# Mutating a minibinder against TsaE

The target is tRNA threonylcarbamoyladenosine biosynthesis protein TsaE from Lentisphaerota.

Target sequence: MNIDRKLLSHSESETEAFAETLAKELPRGRVLTLDGDLGAGKTVFSRGFARGLGITEPVSSPTYTIIQEYPLPGGGMLYHLDLYRIACSASALAFGVDEFLDDPDSLALIEWPERIADIIPGDAIQVRIRHISDMEREISVTGNC

Starting binder: FRLSEAEAERLGQRQRDLFRAISRTANEILRLIDERGGSEEQRQLVKDAYAAAADSSLAIMDLIDRLAQ

A model of the two together, with the target as the first chain:
């Protein structure tokens, strides 16, 4: 199944709702890459995405930690990864990132995916958030499910 | 002295498991700080501890790799 969706979002609420809807549609075992400019709303998207999975814990920015884990209702995990501080795939593998990408019961949401481009699955779902104006973001989702 | 391939794999997995436990602890503390209104200074202490643990984990993984060559 192919996904090709785009939203011109005018608020944080619209971004969260879009992410929530997407999360409810995805099967476990998928990897999502999240790319966006400074201040583009990646944390807002992540909150909505986690809400769509039924996560009730607060979702914070992973910018300062490499790995955040959120248990999913019914089993499995959401792995929220921020690879900003990771120089290359070898360093990511030292932290076991491949184990998170390969977990069939879980979902992985990866910020700064270019740091490990060579181990990102070819069927990863690409989420891109682009700043349009103060209150407007373009969110695009592409990939094969 | 040289680690066998099996020893290097076992010790490497142990180190990854240990870092994952440390990461869970740090993330839980950050979550509690966010829920209960802790200070930015308190948040920075957790971030610094996390970074130190990550550096230590990378150093140990590098050591295991070197001793297995």
């Amino acid at each position: 199944m192919n996904i090709d969706r785009k939203l011109l979002s005018h608020s944080e609420s619209e971004t969260e709702a879009f992410a929530e809807t997407l999360a409810k549609e995805l099967p476990r075992g998928r990897v999502l890459t999240l790319d966006g400019d400074l201040g583009a709303g990646k944390t807002v998207f992540s909150r909505g995405f986690a809400r769509g999975l039924g996560i009730t814990e607060p979702v914070s920015s992973p910018t300062y930690t490499i790995i955040q884990e959120y248990p999913l209702p019914g089993g499995g995990m959401l792995y929220h990864l921020d690879l900003y501080r990771i120089a290359c795939s070898a360093s990511a593998l030292a932290f076991g990132v491949d184990e998170f990408l390969d977990d069939p019961d879980s979902l992985a949401l990866i910020e700064w995916p270019e740091r490990i481009a060579d181990i990102i699955p070819g069927d990863a779902i690409q989420v891109r958030i682009r700043h349009i104006s103060d209150m407007e973001r373009e969110i695009s989702v592409t990939g094969n499910c | 002295f040289r680690l066998s391939e099996a020893e290097a794999e076992r010790l490497g997995q142990r180190q990854r498991d240990l870092f994952r436990a440390i990461s869970r602890t740090a993330n839980e503390i950050l979550r509690l700080i966010d829920e209960r209104g802790g200070s930015e200074e308190q948040r920075q202490l957790v971030k610094d501890a996390y970074a130190a643990a990550a550096d230590s984990s990378l150093a140990i993984m590098d050591l295991i790799d070197r001793l297995a060559q």

All structures and binding outcomes here are computed predictions, not measurements.

## Trial 1: S23->T + Y50->L

In this model, S23->T + Y50->L appears to leave the binder far worse at binding than the start. Binder S23 and Y50 normally hydrogen-bond to the target backbone, S23 at I67 and Y50 at I66 and I67. The variant has no reliable pose, but a plausible cause is that leucine lacks tyrosine's ring and hydroxyl.

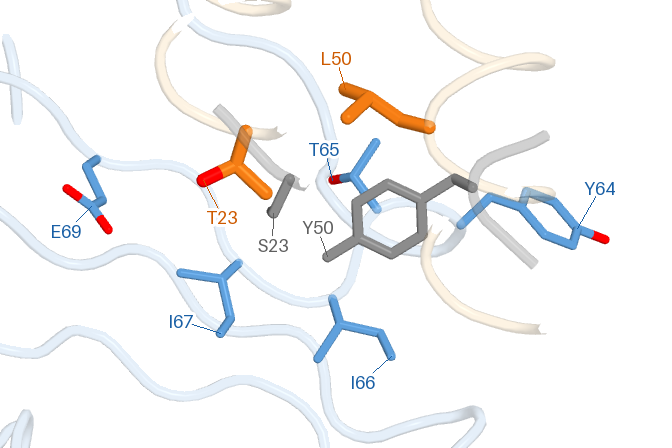
S23->T and Y50->L beside target Y64, T65, I66, I67 and E69, with old side chains gray, new ones orange and target residues blue. Each close-up shows one of several predicted models, with close polar atoms joined by dashes; the text counts only contacts that most of the models share.

## Trial 2: S23->D + R24->P + L30->I + A54->G

Predicted affinity for this variant drops sharply, and its placement is uncertain. Proline removes the salt bridge from binder R24 to target E69, and glycine gives up A54's contact with target F95. Both also tend to destabilize helices, which may contribute.

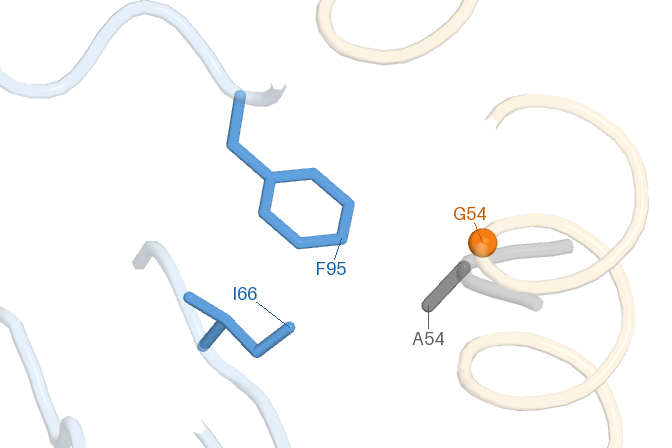
A54->G overlaid on the earlier pose, near target I66 and F95.

## Trial 3: R20->T + R31->Y

With R20->T + R31->Y, the binder is expected to bind much less tightly. The arginines form salt bridges with target E69 and E57, respectively. No clear pose emerges, though losing two positive charges that face acidic residues is a likely cost.

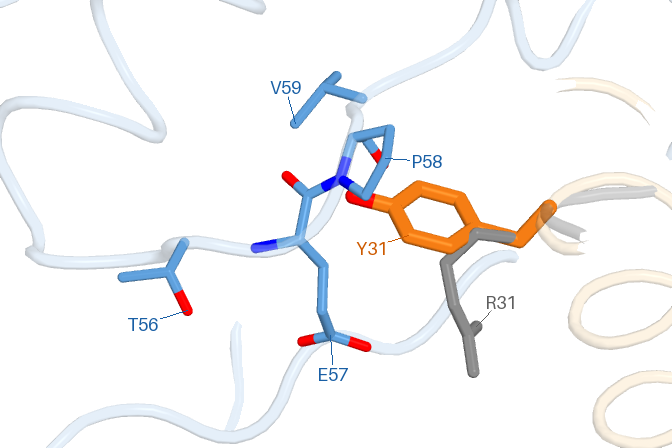
R31->Y overlaid on the earlier pose, near target T56, E57, P58 and V59.

## Trial 4: F19->L + R20->M + Y50->F

The model suggests these mutations make a far weaker binder, with no dependable pose. Each removes something the interface uses: F19's ring against target I67 and F95, R20's charge, and Y50's hydroxyl. Their effects can't be separated.

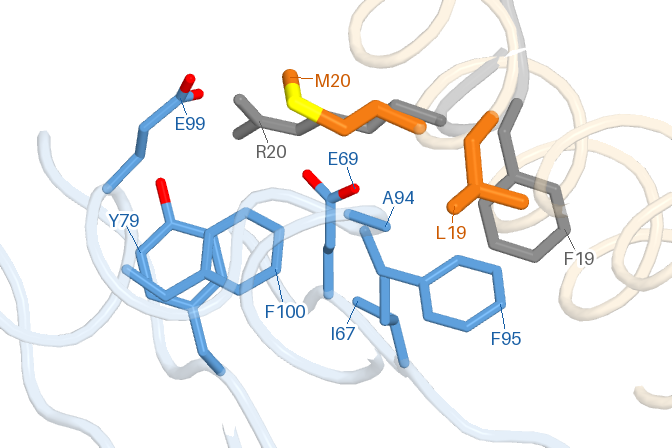
F19->L and R20->M overlaid on the earlier pose, near target I67, E69, Y79 and F95.

## Trial 5: R31->K

Predicted affinity for the R31->K variant stays about the same. Lysine keeps the salt bridge to target E57, trading contact with target P58 for Y70 and the E69 backbone. Either positive side chain seems to serve, and the start remains the running best.

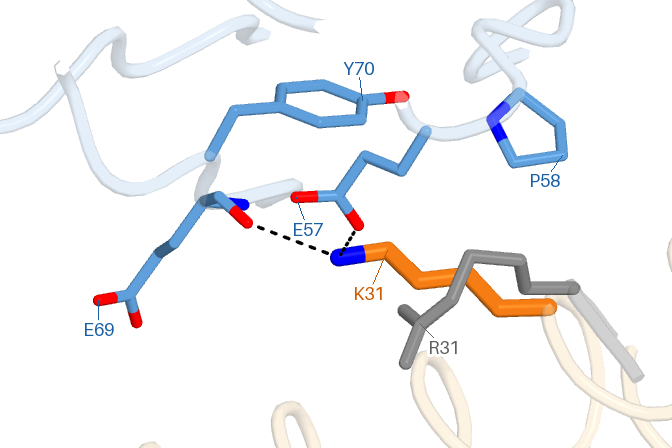
R31->K with target E57, P58, E69 and Y70.

## Trial 6: R31->F + A54->Y

With R31->F + A54->Y, the binder is predicted to bind less tightly. Phenylalanine can't pair with target E57, and a rigid tyrosine may crowd target F95. Without a trustworthy pose, both explanations are tentative.

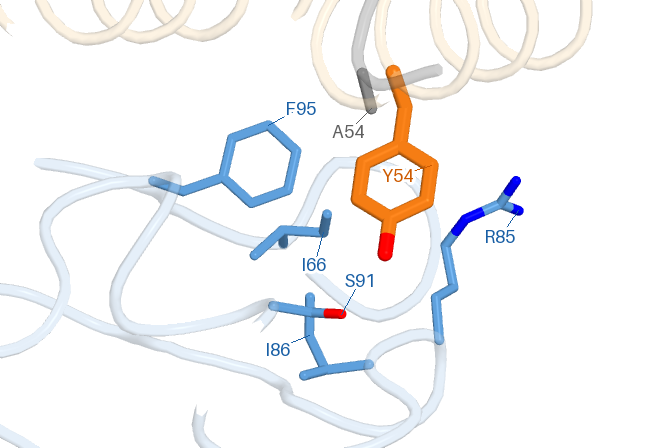
A54->Y with target I66, R85, I86, S91 and F95.

## Trial 7: A54->M

In this model, A54->M appears to improve binding, and it becomes the running best. Alanine touches only target F95, while methionine also reaches target I66 and R85. Its flexible, nonpolar chain probably fills space that alanine leaves empty. The gain comes even though binder S23 and Y50 lose their hydrogen bonds to the target's I67 backbone.

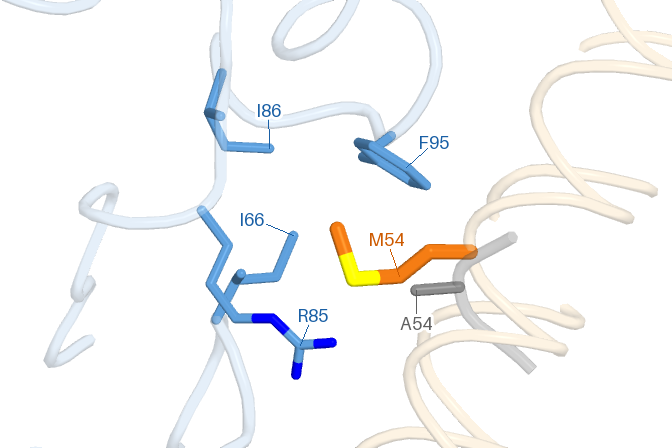
A54->M with target I66, R85, I86 and F95.

## Trial 8: R43->L + S57->T

Predicted affinity for this variant goes up, so both mutations carry forward. Binder position 43 still rests against target Y64, and 57 against target F95, while binder E40 loses a hydrogen bond to Y64. More nonpolar side chains may suit those rings, but the contacts don't really explain the gain.

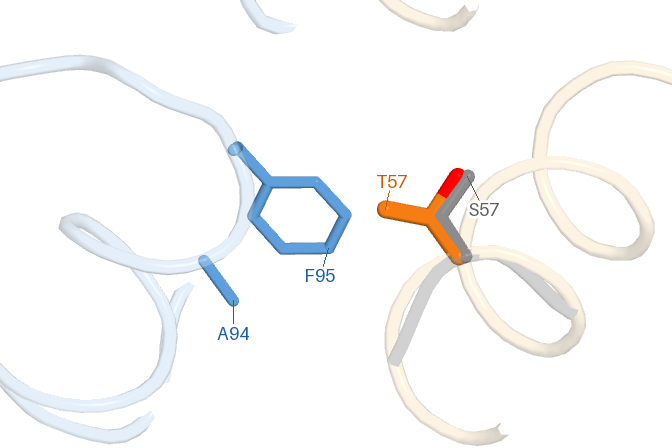
S57->T with target A94 and F95.

## Trial 9: R24->D + N27->V + L30->V + A51->E

With these four mutations, the binder is expected to hold far more weakly, and no convincing pose is found. D24 would turn a salt bridge with target E69 into repulsion. V27 can't reproduce asparagine's hydrogen bonds to target T65 and the I67 backbone. Either could be responsible.

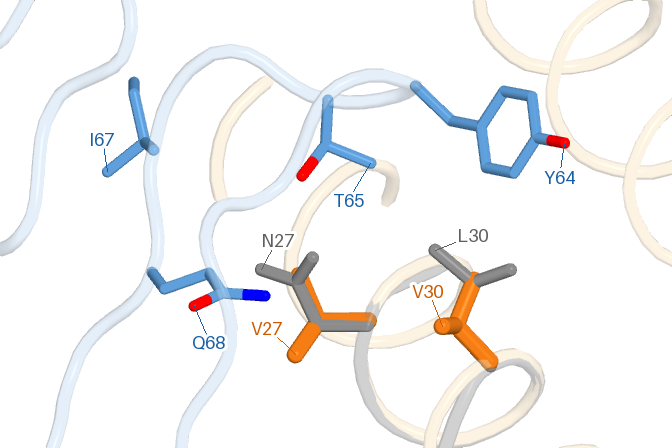
N27->V and L30->V overlaid on the earlier pose, near target Y64, T65, I67 and Q68.

## Trial 10: E40->Y + Y50->L

The model has E40->Y + Y50->L binding far worse than the running best. Binder position 40 has no lasting target contact before or after, so suspicion falls on 50. Leucine touches target Y64 and T65 but gives up both the packing and the backbone hydrogen bond at target I66. New hydrogen bonds from binder S23 and N27 apparently don't compensate.

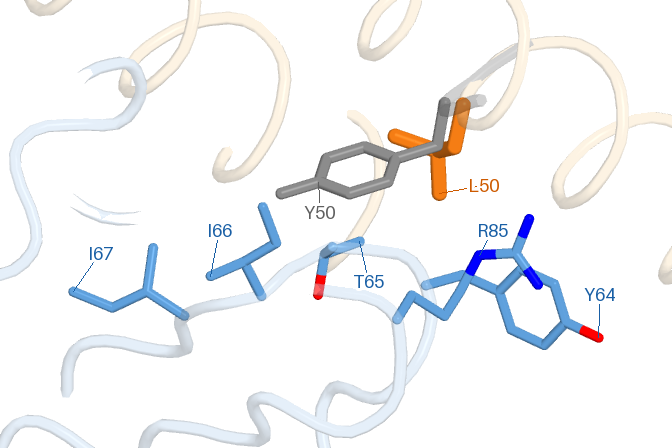
Y50->L with target Y64, T65, I66, I67 and R85.

## Trial 11: Q13->E + N27->D + A51->S + M54->G

Predicted affinity for this variant falls steeply, with no settled pose. E13 would put a negative charge beside target E99, where glutamine makes a hydrogen bond. D27 lacks asparagine's hydrogen-bond donor, and G54 discards the methionine packing, so there are several plausible causes.

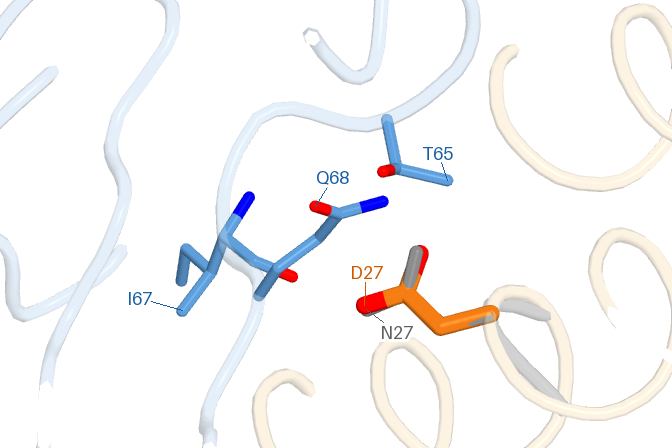
N27->D overlaid on the earlier pose, near target T65, I67 and Q68.

## Trial 12: E40->D + A51->I + L58->Y

With this trio, the binder is predicted to bind much less tightly. Binder D40 stays off the interface, I51 meets target R85 as M54 loses it, and Y58 adds target A94 to leucine's contacts with S91 and F95. The bulkier residues may fit awkwardly, but the contacts alone don't explain so large a drop.

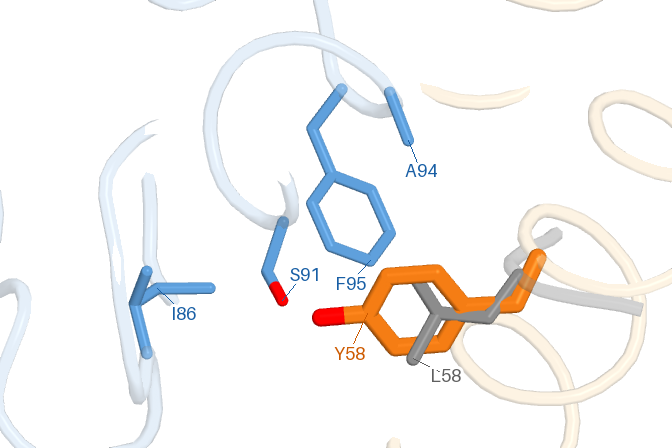
L58->Y with target I86, S91, A94 and F95.

## Trial 13: L30->F + A51->D

In this model, L30->F + A51->D appears to leave binding no better or worse, and the pair isn't kept. Binder F30 covers target T65 as well as Y64. Where alanine only grazes target R85, D51 forms a salt bridge with it and hydrogen-bonds to Y64. Binder F19, Y50 and M54 each lose a packing contact, perhaps cancelling the gains.

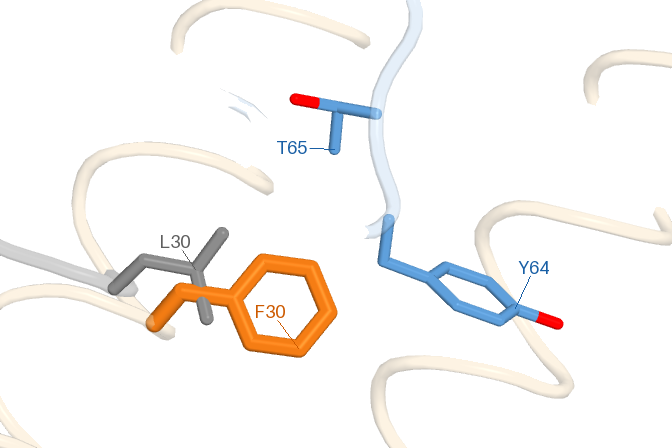
L30->F with target Y64 and T65.

## Trial 14: F19->M + Y50->W

Predicted affinity for this variant goes far down, and the pose is unresolved. Methionine removes the ring lying against target I66, I67 and F95. Tryptophan is aromatic, but its larger shape probably can't reproduce Y50's hydrogen bond to the target backbone.

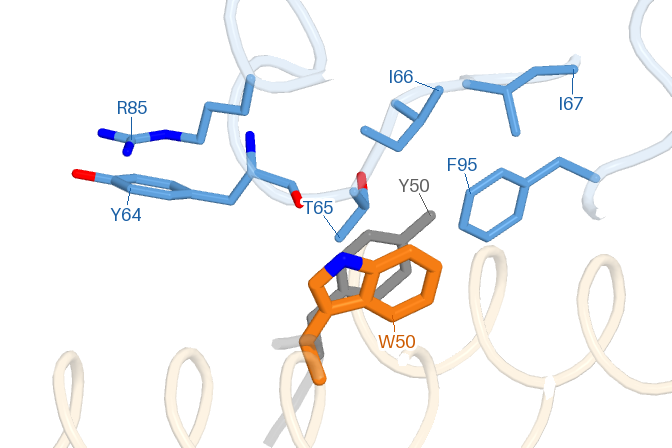
Y50->W with target Y64, T65, I66, I67, R85 and F95.

## Trial 15: R20->V + Y50->T + A51->Y

With these mutations, the binder is expected to bind far less tightly, and it can't be placed reliably. Valine can't form R20's salt bridge to target E69. Threonine keeps a hydroxyl at 50, but is probably too short to reach the target's I66 backbone.

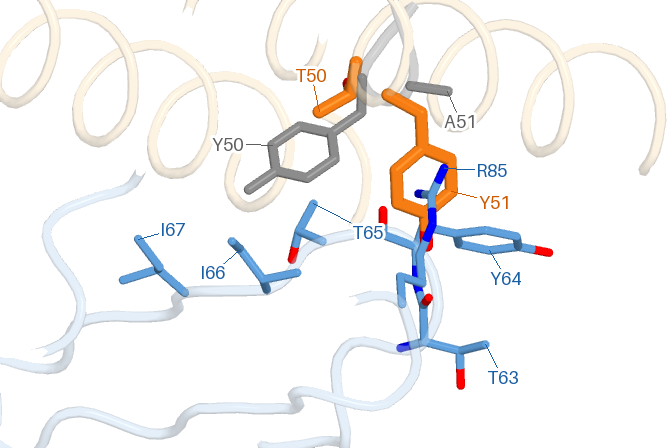
Y50->T and A51->Y overlaid on the earlier pose, near target Y64, T65, I66 and R85.

## Trial 16: R20->M + K47->T + A51->E + L58->Y

The model suggests this combination weakens binding greatly. Binder M20 still lies against target E69 and F100 but has no salt bridge, T47 mostly loses lysine's contact with target Y64, and Q13 lets go of target E99. Those losses may outweigh E51's new salt bridge to target R85 and Y58's added contact with target A94.

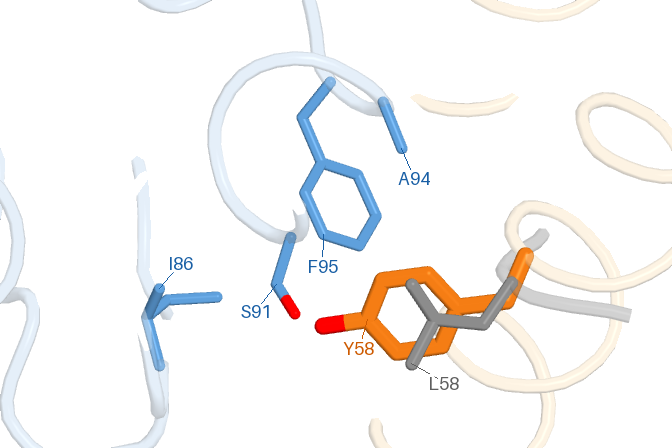
L58->Y with target I86, S91, A94 and F95.

## Trial 17: Q15->S + S23->T + A26->V + A51->D

Predicted affinity for this variant rises, making it the running best. Binder V26 packs against target T65, which alanine hardly reaches, and D51 again engages target Y64 and R85. S15 is off the interface and T23 only brushes the target. V26 and D51 are therefore the likelier contributors, though neither is tested alone. Threonine at 23 is evidently tolerable, which points further toward Y50->L in trial 1.

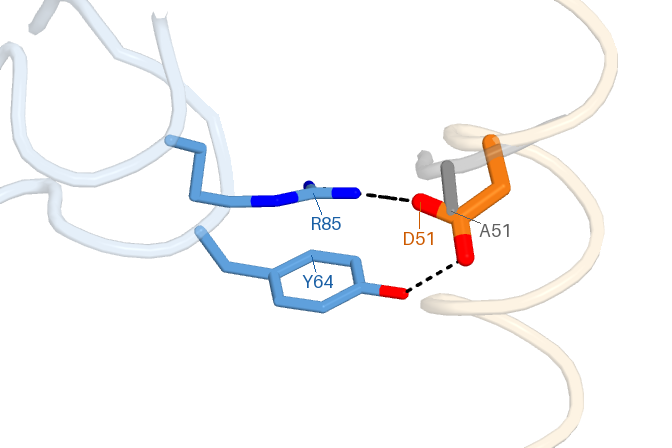
A51->D with target Y64 and R85.

## Trial 18: R14->Q + L30->F + M61->Q

With R14->Q + L30->F + M61->Q, the binder is predicted to bind more tightly, and all three are kept. By now binder L30 only skims target T65, whereas phenylalanine covers both Y64 and T65. Position 14 has no stable target contact, and Q61 touches target A94 as methionine does. F30 is the likeliest contributor, although its earlier pairing with D51 was neutral, so context may matter.

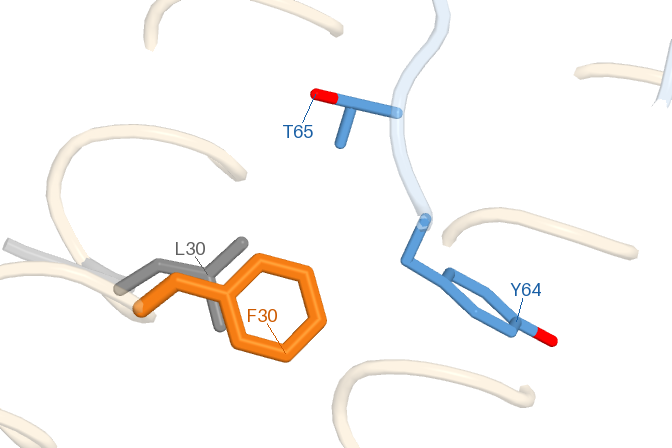
L30->F with target Y64 and T65.

## The resulting design

The best design overall combines the mutations from trials 7, 8, 17 and 18. It is predicted to bind far better than the start, with a confidently modelled interface.

Final binder: FRLSEAEAERLGQQSRDLFRAITRTVNEIFRLIDERGGSEEQLQLVKDAYDAAMDSTLAIQDLIDRLAQ

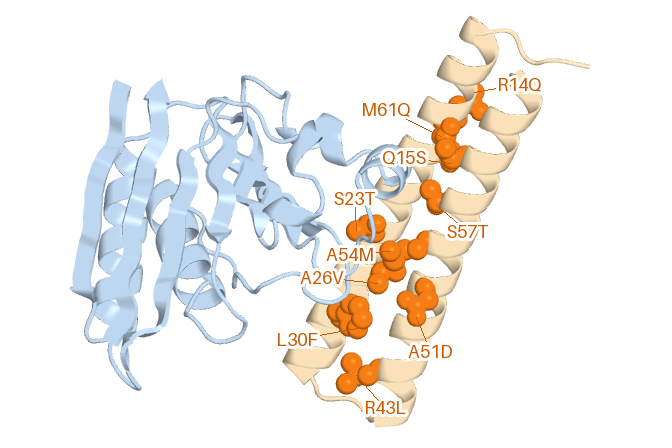
The final complex, with the target pale blue, the binder pale orange and side chains that differ from the start as orange spheres.

## What this target wants from a binder

Along the target's Y64 to I67 stretch, the predictions favor backbone hydrogen bonds from binder N27 and Y50, with packing from V26, F30 and K47. Aspartate at binder 51 complements target Y64 and R85.

Around target F95, they favor a largely nonpolar face made of binder F19, M54, T57 and L58. Methionine at 54 is the only improvement isolated by a single mutation.

Opposite the target's acidic residues, they favor arginines: binder R20 and R24 for E69, and R16 for E99, supported by Q13's hydrogen bond.

The changes to avoid are replacing Y50 or R20, putting acidic residues at binder 13, 24 or 27, glycine or tyrosine at 54, tyrosine at 58, and proline within a helix. All of these are tested alongside other mutations, so their individual costs remain inferences.